The target is a type II toxin-antitoxin system RelE/ParE family toxin from Cyanophyceae.

Target sequence: MPRHIEFTDKAFEGLESLTAVVRERVFKKVRWINENFDDIRHQSLSSNLSGLFKLRIGDYRVIYSFDDDFITIHQVGHRRDIYSD

Starting nanobody, numbered sequentially along its chain: EVQLVESGGGLVQPGGSLRLSCAASGFTSSRSINGWFRQAPGQEREFVAAIIGRGGQIDYSDSAEGRFTISRDNAKNTVYLQMNSLKPEDTGVYFCARVYPSSSYGYSFVWGQGTQVTVSS

A model of the two together, with the target as the first chain:
């Protein structure tokens, strides 16, 4: 079954700051991950102890985690901003 | 748990108009993203329009700009899509979507079930 998708406050602020084109691509890609969850190779953000994964959309990144019920979006932003934190 | 219910779809002639409604059950907030998407058979779901956050910034797709108007009524917890000058290419199932605060520090992303719009030649 598809998971519920949640955004943290930080991720939501990231969504609000995007241009329309980039935001649309983020929504489409997040939906696509959920619909194809078992068929894709999730790319770890760092060493796998964090439980965090990344999704690339051009120069932008979506940082997420998941459990059996949820996909949680932790951060959305330009790659420069994501890695400087 | 918020549920979104679309209504207002139907059959219309080219050049006609329809007004879609997206009513939400449950809590409402000005701090949400509300959007409309559409899907023709065999096609990917595509973006149509959105109202973003507190500032109420409005985004339209190229195909919607100038013909469609998105608006919201916070008192009724409802988002609208006024569609004018409809073309056969606008045919599809229209879905509303919302990213809304679901806890003190989190937001949920939900879709409605969709409403059919058919623009007959």

All structures and effects here come from comparing computed models of the interface, not from measurement.

## Variant 1: I33T and Y107D

Problem: The binder's Ile33 (CDR1) rests on target Phe12 and Leu15. Its Tyr107 (CDR3) pairs backbones with target Phe7 and lies against Phe7, Asp9 and Phe12. What do I33T and Y107D do together?

Solution: The variant ranks far lower, so the starting design remains the template, the best design so far. No reliable binding pose emerges. Both edits probably strip cover from a hydrophobic patch, though their shares cannot be separated.

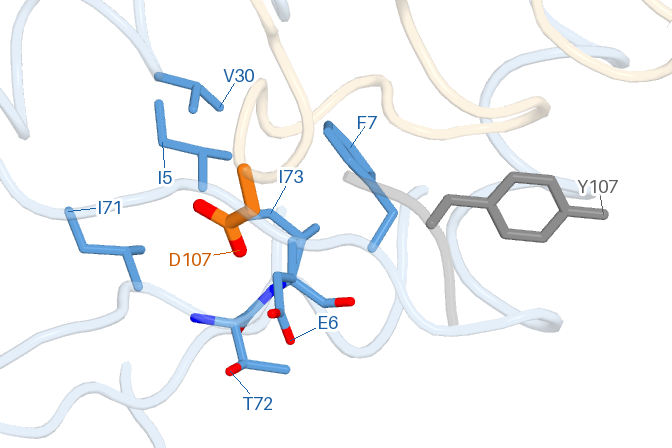
Y107D overlaid on the template's pose near target Ile5, Glu6 and Phe7, with the old side chain gray, the new one orange and target residues blue. Throughout, dashed lines are the polar contacts of just the one model drawn; the text counts only contacts that most of the models share.

## Variant 2: V99Y and G106W

Problem: In CDR3, Val99 nestles against target Phe7, Phe12 and Phe27, while Gly106 grazes target Phe7. How do V99Y and G106W fare?

Solution: The predicted loss is large, and the nanobody cannot be placed with confidence. Either new ring may need more room than the interface offers.

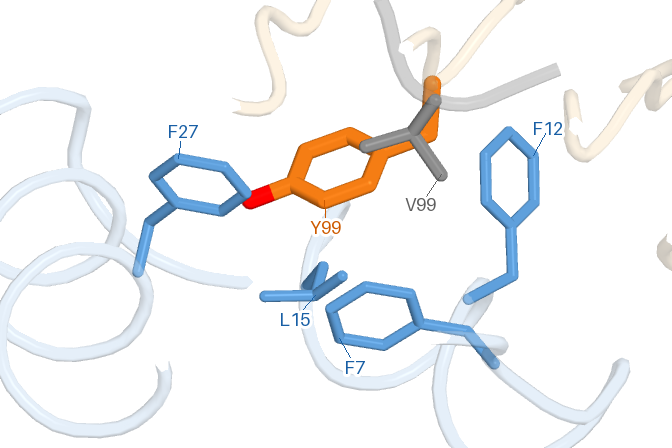
V99Y with target Phe7, Phe12, Leu15 and Phe27.

## Variant 3: Y107R

Problem: Binder Tyr107 touches target Phe7, Asp9 and Phe12. What happens when Y107R brings a positive charge here?

Solution: This edit alone ranks far lower and leaves the pose uncertain. Arginine could in principle pair with target Asp9, but an aromatic ring against Phe12 seems to matter more.

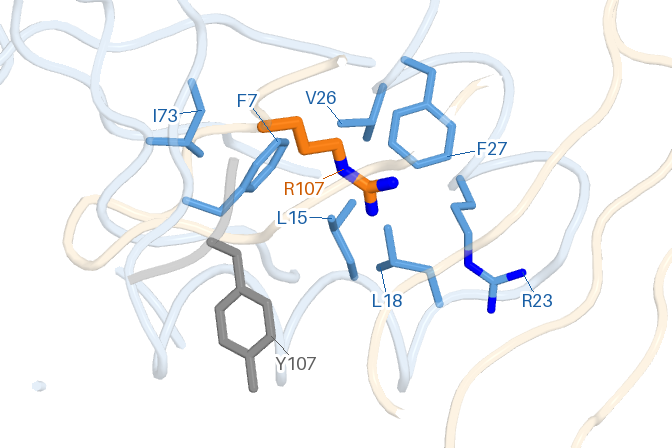
Y107R overlaid on the template's pose, with target Phe7, Leu15, Arg23 and Phe27.

## Variant 4: I33A and I52Q

Problem: Binder Ile33 covers target Phe12 and Leu15, and Ile52 in CDR2 leans on target Glu16 and Arg23. What follows from I33A with I52Q?

Solution: The pair is expected to reduce affinity sharply, and no dependable complex emerges. Alanine is shorter and glutamine more polar, so either could sacrifice nonpolar packing on the target's helices.

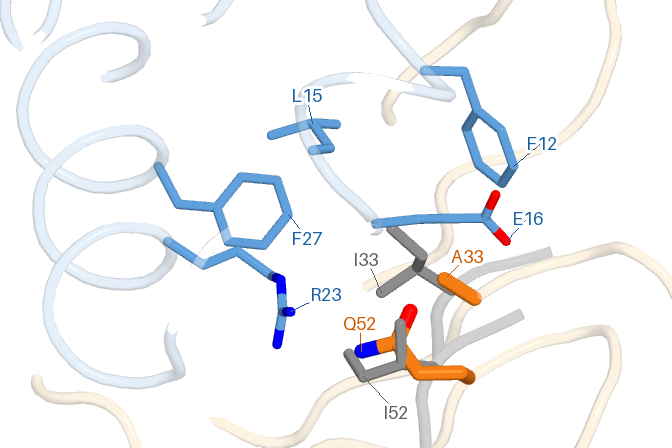
I33A and I52Q overlaid on the template's pose, with target Phe12, Leu15, Glu16 and Arg23.

## Variant 5: V99T

Problem: V99T replaces a methyl group with a hydroxyl where binder Val99 meets target Phe7, Phe12 and Phe27. What is the effect?

Solution: The modelled interaction gets much weaker, with no trustworthy pose. Threonine has nearly the shape of valine, so the likely cost is burying a polar group among aromatic rings.

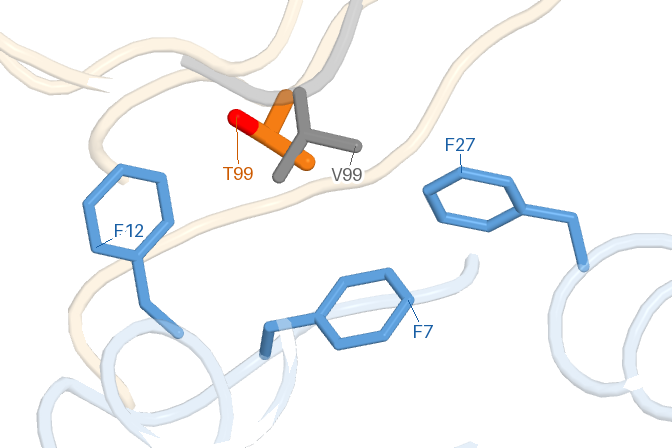
V99T with target Phe7, Phe12 and Phe27.

## Variant 6: F109L

Problem: Phe109 in CDR3 pairs backbones with target Ile5 and contacts Ile5, Phe7 and Phe27. Where does F109L rank?

Solution: It ranks about level, and the template keeps phenylalanine. Leucine retains the backbone bond and packing with target Ile5 but loses the aromatic contacts, suggesting that these are dispensable here.

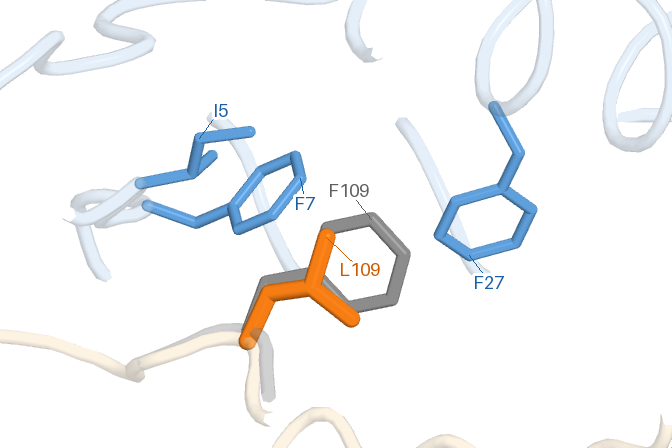
F109L with target Ile5, Phe7 and Phe27.

## Variant 7: G106I

Problem: Binder Gly106 only brushes target Phe7. What comes of giving it a side chain with G106I?

Solution: The result is a predicted gain, and this variant becomes the template. Ile106 lies against target Glu6. The added packing probably helps, and a β-branched residue may also steady CDR3 alongside the target's strand.

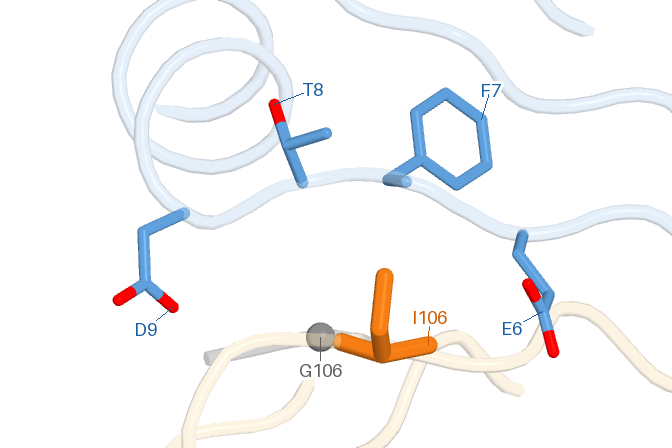
G106I with target Glu6, Phe7, Thr8 and Asp9.

## Variant 8: Y105W

Problem: Tyr105 in CDR3 makes a backbone hydrogen bond with target Asp9. How does the larger ring of Y105W compare?

Solution: It ranks lower and is dropped. The backbone bond persists and nothing new appears, so the contacts do not explain the loss.

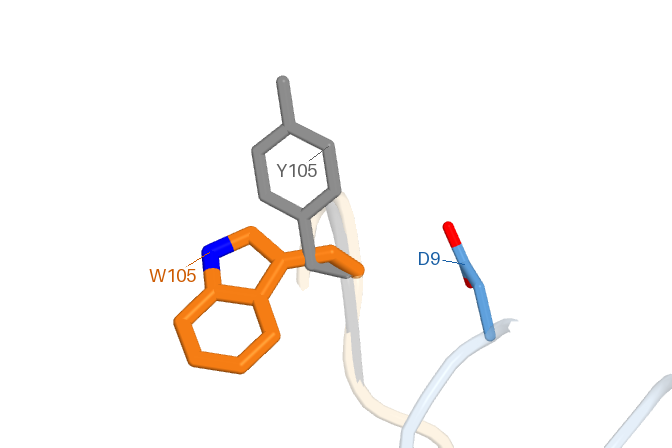
Y105W beside target Asp9.

## Variant 9: S32Y and Y107H

Problem: Ser32 in CDR1 skims target Phe12. Binder Tyr107 bonds to the backbone of target Phe7 and covers Asp9 and Phe12. What do S32Y and Y107H bring?

Solution: The modelled interaction gets weaker. His107 keeps those contacts and adds a hydrogen bond to target Asp9, Tyr32 remains marginal, and binder Val99 reaches target Leu15. These contacts offer no clear cause, and neither edit can be singled out.

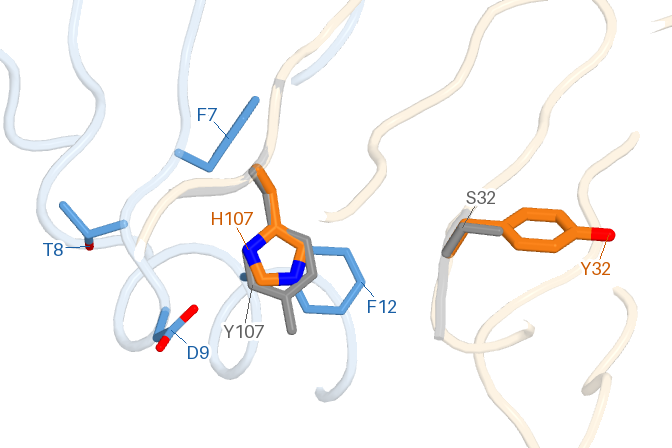
Y107H and S32Y with target Phe7, Thr8, Asp9 and Phe12.

## Variant 10: D59Y and S108T

Problem: Asp59 in CDR2 touches target Ala20 and forms a salt bridge with Arg23. Ser108 in CDR3 lightly meets target Ile5 and Glu6. How do D59Y and S108T fare?

Solution: They give a large predicted loss and an unreliable pose. Removing the charge partner of target Arg23 is a plausible cause, although S108T may contribute.

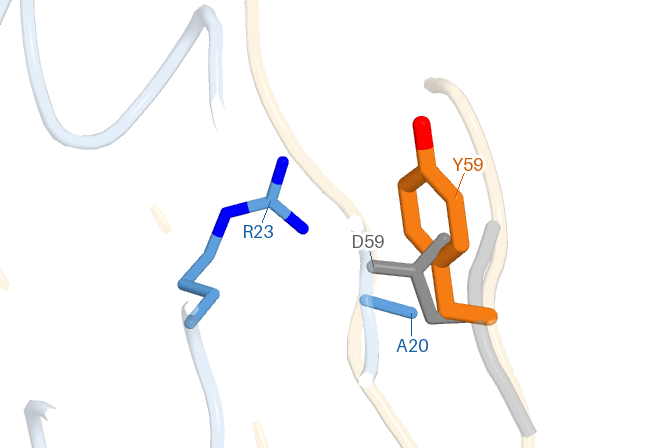
D59Y overlaid on the template's pose, with target Ala20 and Arg23.

## Variant 11: S32T, Y107K and F109L

Problem: Binder Ser32 grazes target Phe12, Tyr107 covers target Asp9 and Phe12, and Phe109 meets target Ile5, Phe7 and Phe27. What happens with S32T, Y107K and F109L?

Solution: The variant ranks far lower, and its placement is uncertain. Lysine is the natural suspect, since arginine at 107 is costly and F109L alone is neutral in variant 6, but this combination cannot establish that.

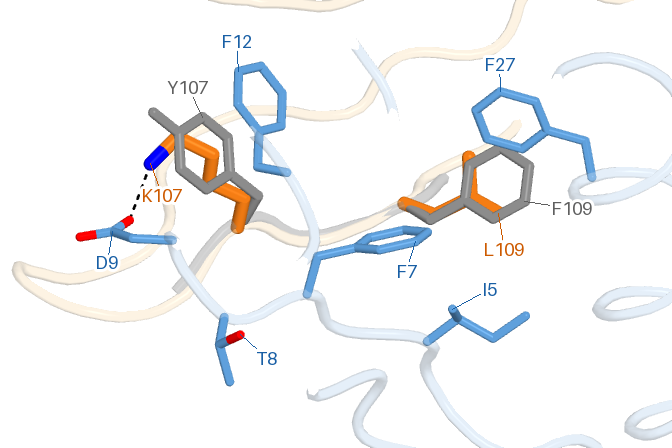
Y107K and F109L with target Ile5, Phe7, Asp9, Phe12 and Phe27.

## Variant 12: Q57R and Y105S

Problem: Gln57 in CDR2 has no consistent target contact, and binder Tyr105 holds target Asp9 backbone to backbone. What do Q57R and Y105S do?

Solution: Together they are expected to enhance affinity, and both enter the template. Arg57 hydrogen-bonds to the backbone of target Glu16 and Leu18, Ser105 keeps the backbone bond, and framework Phe47 gains contact with target Ala20. The arginine's bonds may outweigh its closeness to the target's positive Arg23, though serine could also help.

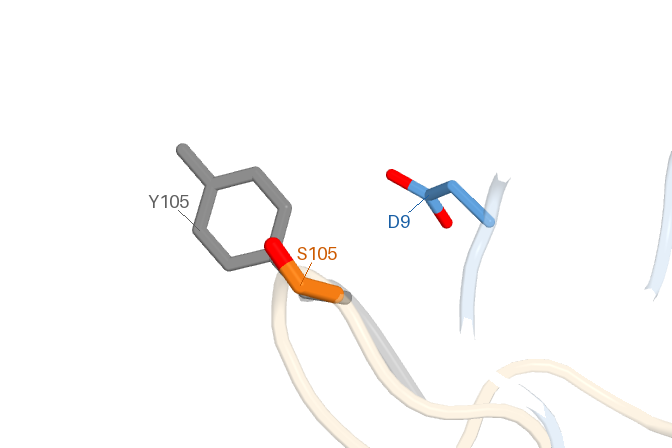
Y105S beside target Asp9.

## Variant 13: V99L

Problem: Binder Val99 sits among target Phe7, Phe12 and Phe27. How does V99L, still hydrophobic but one carbon larger, compare?

Solution: It ranks lower, so valine stays. Leu99 misses target Phe27, binder Ile33 leaves target Leu15, and binder Phe109 stops packing against target Ile5. The longer side chain apparently disturbs its neighbours' fit.

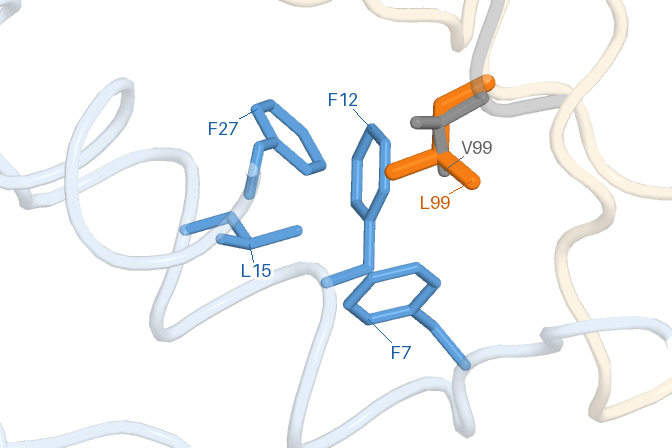
V99L with target Phe7, Phe12, Leu15 and Phe27.

## Variant 14: S32M, R54I and S105H

Problem: Binder Ser32 skims target Phe12, Arg54 in CDR2 skims target Glu16, and Ser105 pairs backbones with target Asp9. What results from S32M, R54I and S105H?

Solution: The modelled interaction gets stronger, and all three carry forward. His105 keeps the backbone bond while adding packing and another hydrogen bond to target Asp9. Met32 and Ile54 stay peripheral. That points toward histidine, without isolating its effect.

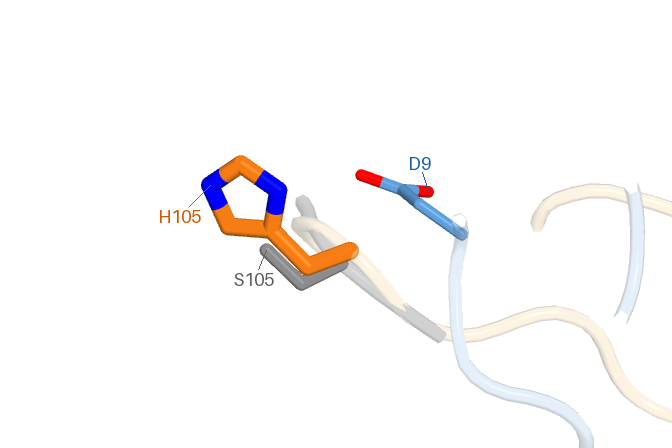
S105H beside target Asp9.

## Variant 15: F109L

Problem: Binder Phe109 still contacts target Ile5, Phe7 and Phe27. What does F109L do on the present template?

Solution: Here it brings a predicted gain and joins the template. Leu109 keeps the backbone bond and packing with target Ile5 and, unlike in variant 6, also reaches Phe27. The intervening edits may let leucine seat better, so an edit's value can depend on its background.

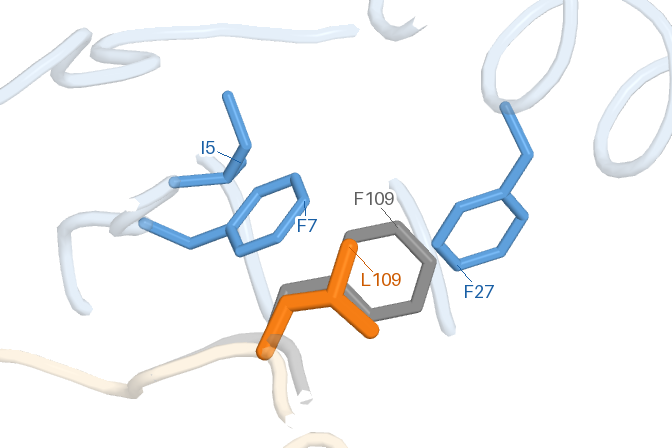
F109L with target Ile5, Phe7 and Phe27.

## Variant 16: V99L

Problem: With leucine now at binder position 109, Val99 still meets target Phe7, Phe12 and Phe27. How does V99L fare in this setting?

Solution: It ranks far lower. Leu99 again misses target Phe27, while binder Ile33, Leu109 and framework Arg45 lose their packing on target Leu15, Ile5 and Arg31, respectively. This site seems to select for shape as well as hydrophobicity.

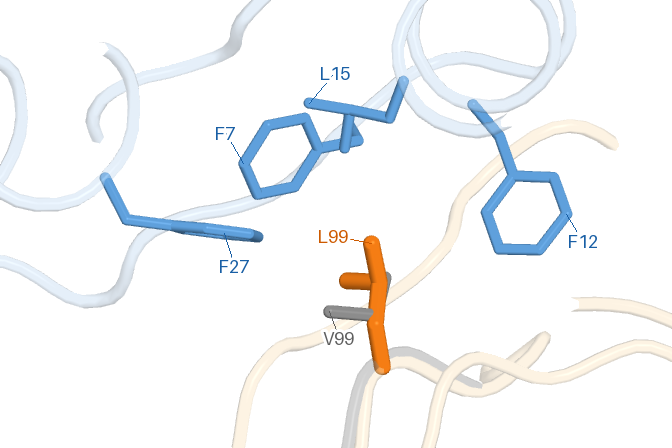
V99L among target Phe7, Phe12, Leu15 and Phe27.

## Variant 17: M32G, R57T and H105T

Problem: Binder Met32 brushes target Phe12, Arg57 bonds to the backbone of target Glu16 and Leu18, and His105 engages target Asp9. What follows from M32G, R57T and H105T?

Solution: Affinity is expected to fall steeply. Thr57 has no stable contact, and Thr105 keeps only the backbone bond. Binder Arg31 (CDR1) loses target Phe12 and its salt bridge to Glu16, although binder Ile106 gains target Thr8. The lost polar bonds probably add up.

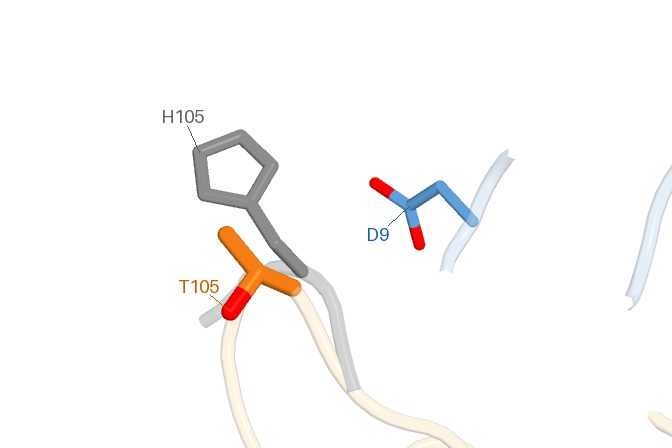
H105T beside target Asp9.

## Variant 18: V99L and H105S

Problem: Binder Val99 contacts the target's phenylalanine cluster, and His105 both packs and bonds with target Asp9. Where does V99L with H105S rank?

Solution: It ranks far below the template. Leu99 loses target Phe27, while Ser105 keeps the hydrogen bonding to target Asp9 but not the packing. V99L alone gives a large predicted loss on this template, so little can be concluded about serine.

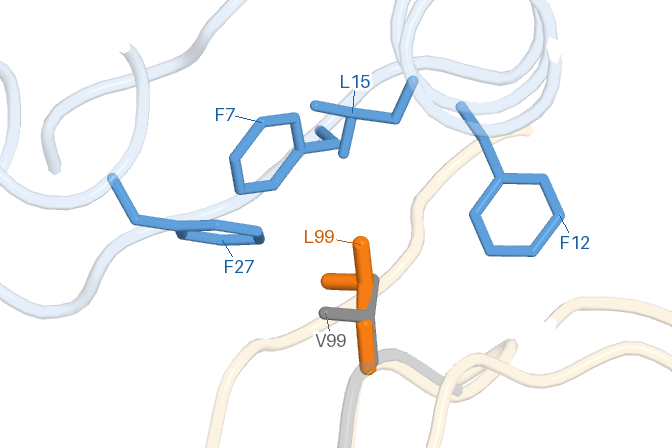
V99L with target Phe7, Phe12, Leu15 and Phe27.

## Variant 19: M32Y, G53H and R57L

Problem: Binder Met32 grazes target Phe12, Gly53 in CDR2 grazes target Glu16, and Arg57 bonds to the backbone of target Glu16 and Leu18. What do M32Y, G53H and R57L do?

Solution: The modelled interaction gets much weaker, and the template stands. Leu57 only skims target Glu16 and Arg23, His53 finds no steady partner, and Tyr32 stays marginal. Binder Ile52 and Phe47 also shed contacts. Losing the arginine's bonds, or distorting CDR2 by replacing glycine, could account for this.

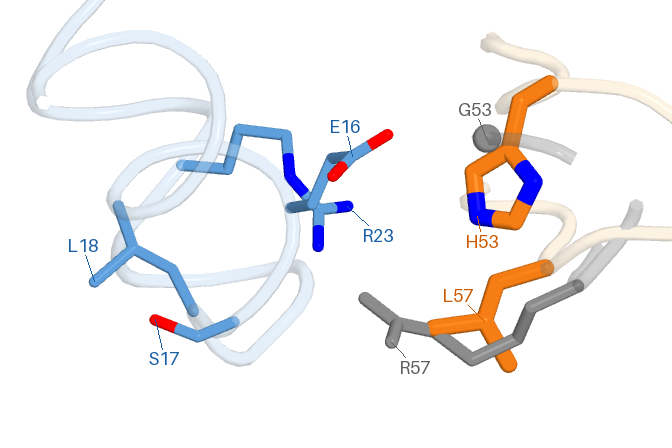
R57L and G53H with target Glu16, Ser17, Leu18 and Arg23.

## The resulting design

Variant 15 is the best overall and ranks far higher than the start, from which it differs by S32M, R54I, Q57R, Y105H, G106I and F109L.

Final sequence: EVQLVESGGGLVQPGGSLRLSCAASGFTSSRMINGWFRQAPGQEREFVAAIIGIGGRIDYSDSAEGRFTISRDNAKNTVYLQMNSLKPEDTGVYFCARVYPSSSHIYSLVWGQGTQVTVSS

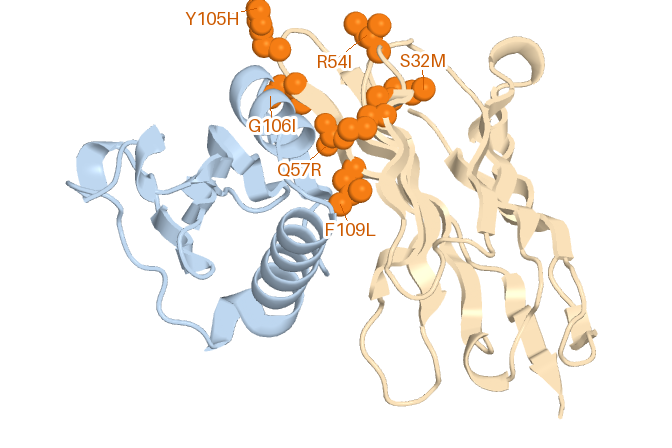
The whole final complex, with the target pale blue, the binder pale orange and side chains that differ from the start as orange spheres.

## What this target wants

The predictions favor closely fitted hydrophobic cover for target Phe7, Phe12, Leu15 and Phe27. On the binder, that means valine at 99, tyrosine at 107, probably isoleucine at 33 and, in the final background, leucine at 109. CDR3 pairs its backbone with target Ile5, Phe7 and Asp9, and benefits from isoleucine at 106 against target Glu6.

Around this core, the favored designs place Asp59 opposite target Arg23, Arg57 on the backbone of target Glu16 and Leu18, Ile52 against target Glu16 and Arg23, and His105 on target Asp9. Support for these choices comes only from combined edits.

The predictions argue against polar or larger residues at binder position 99, charged residues at 107 and tryptophan at 105. More tentatively, they also disfavor giving up the polar bonds made at 57 and 59.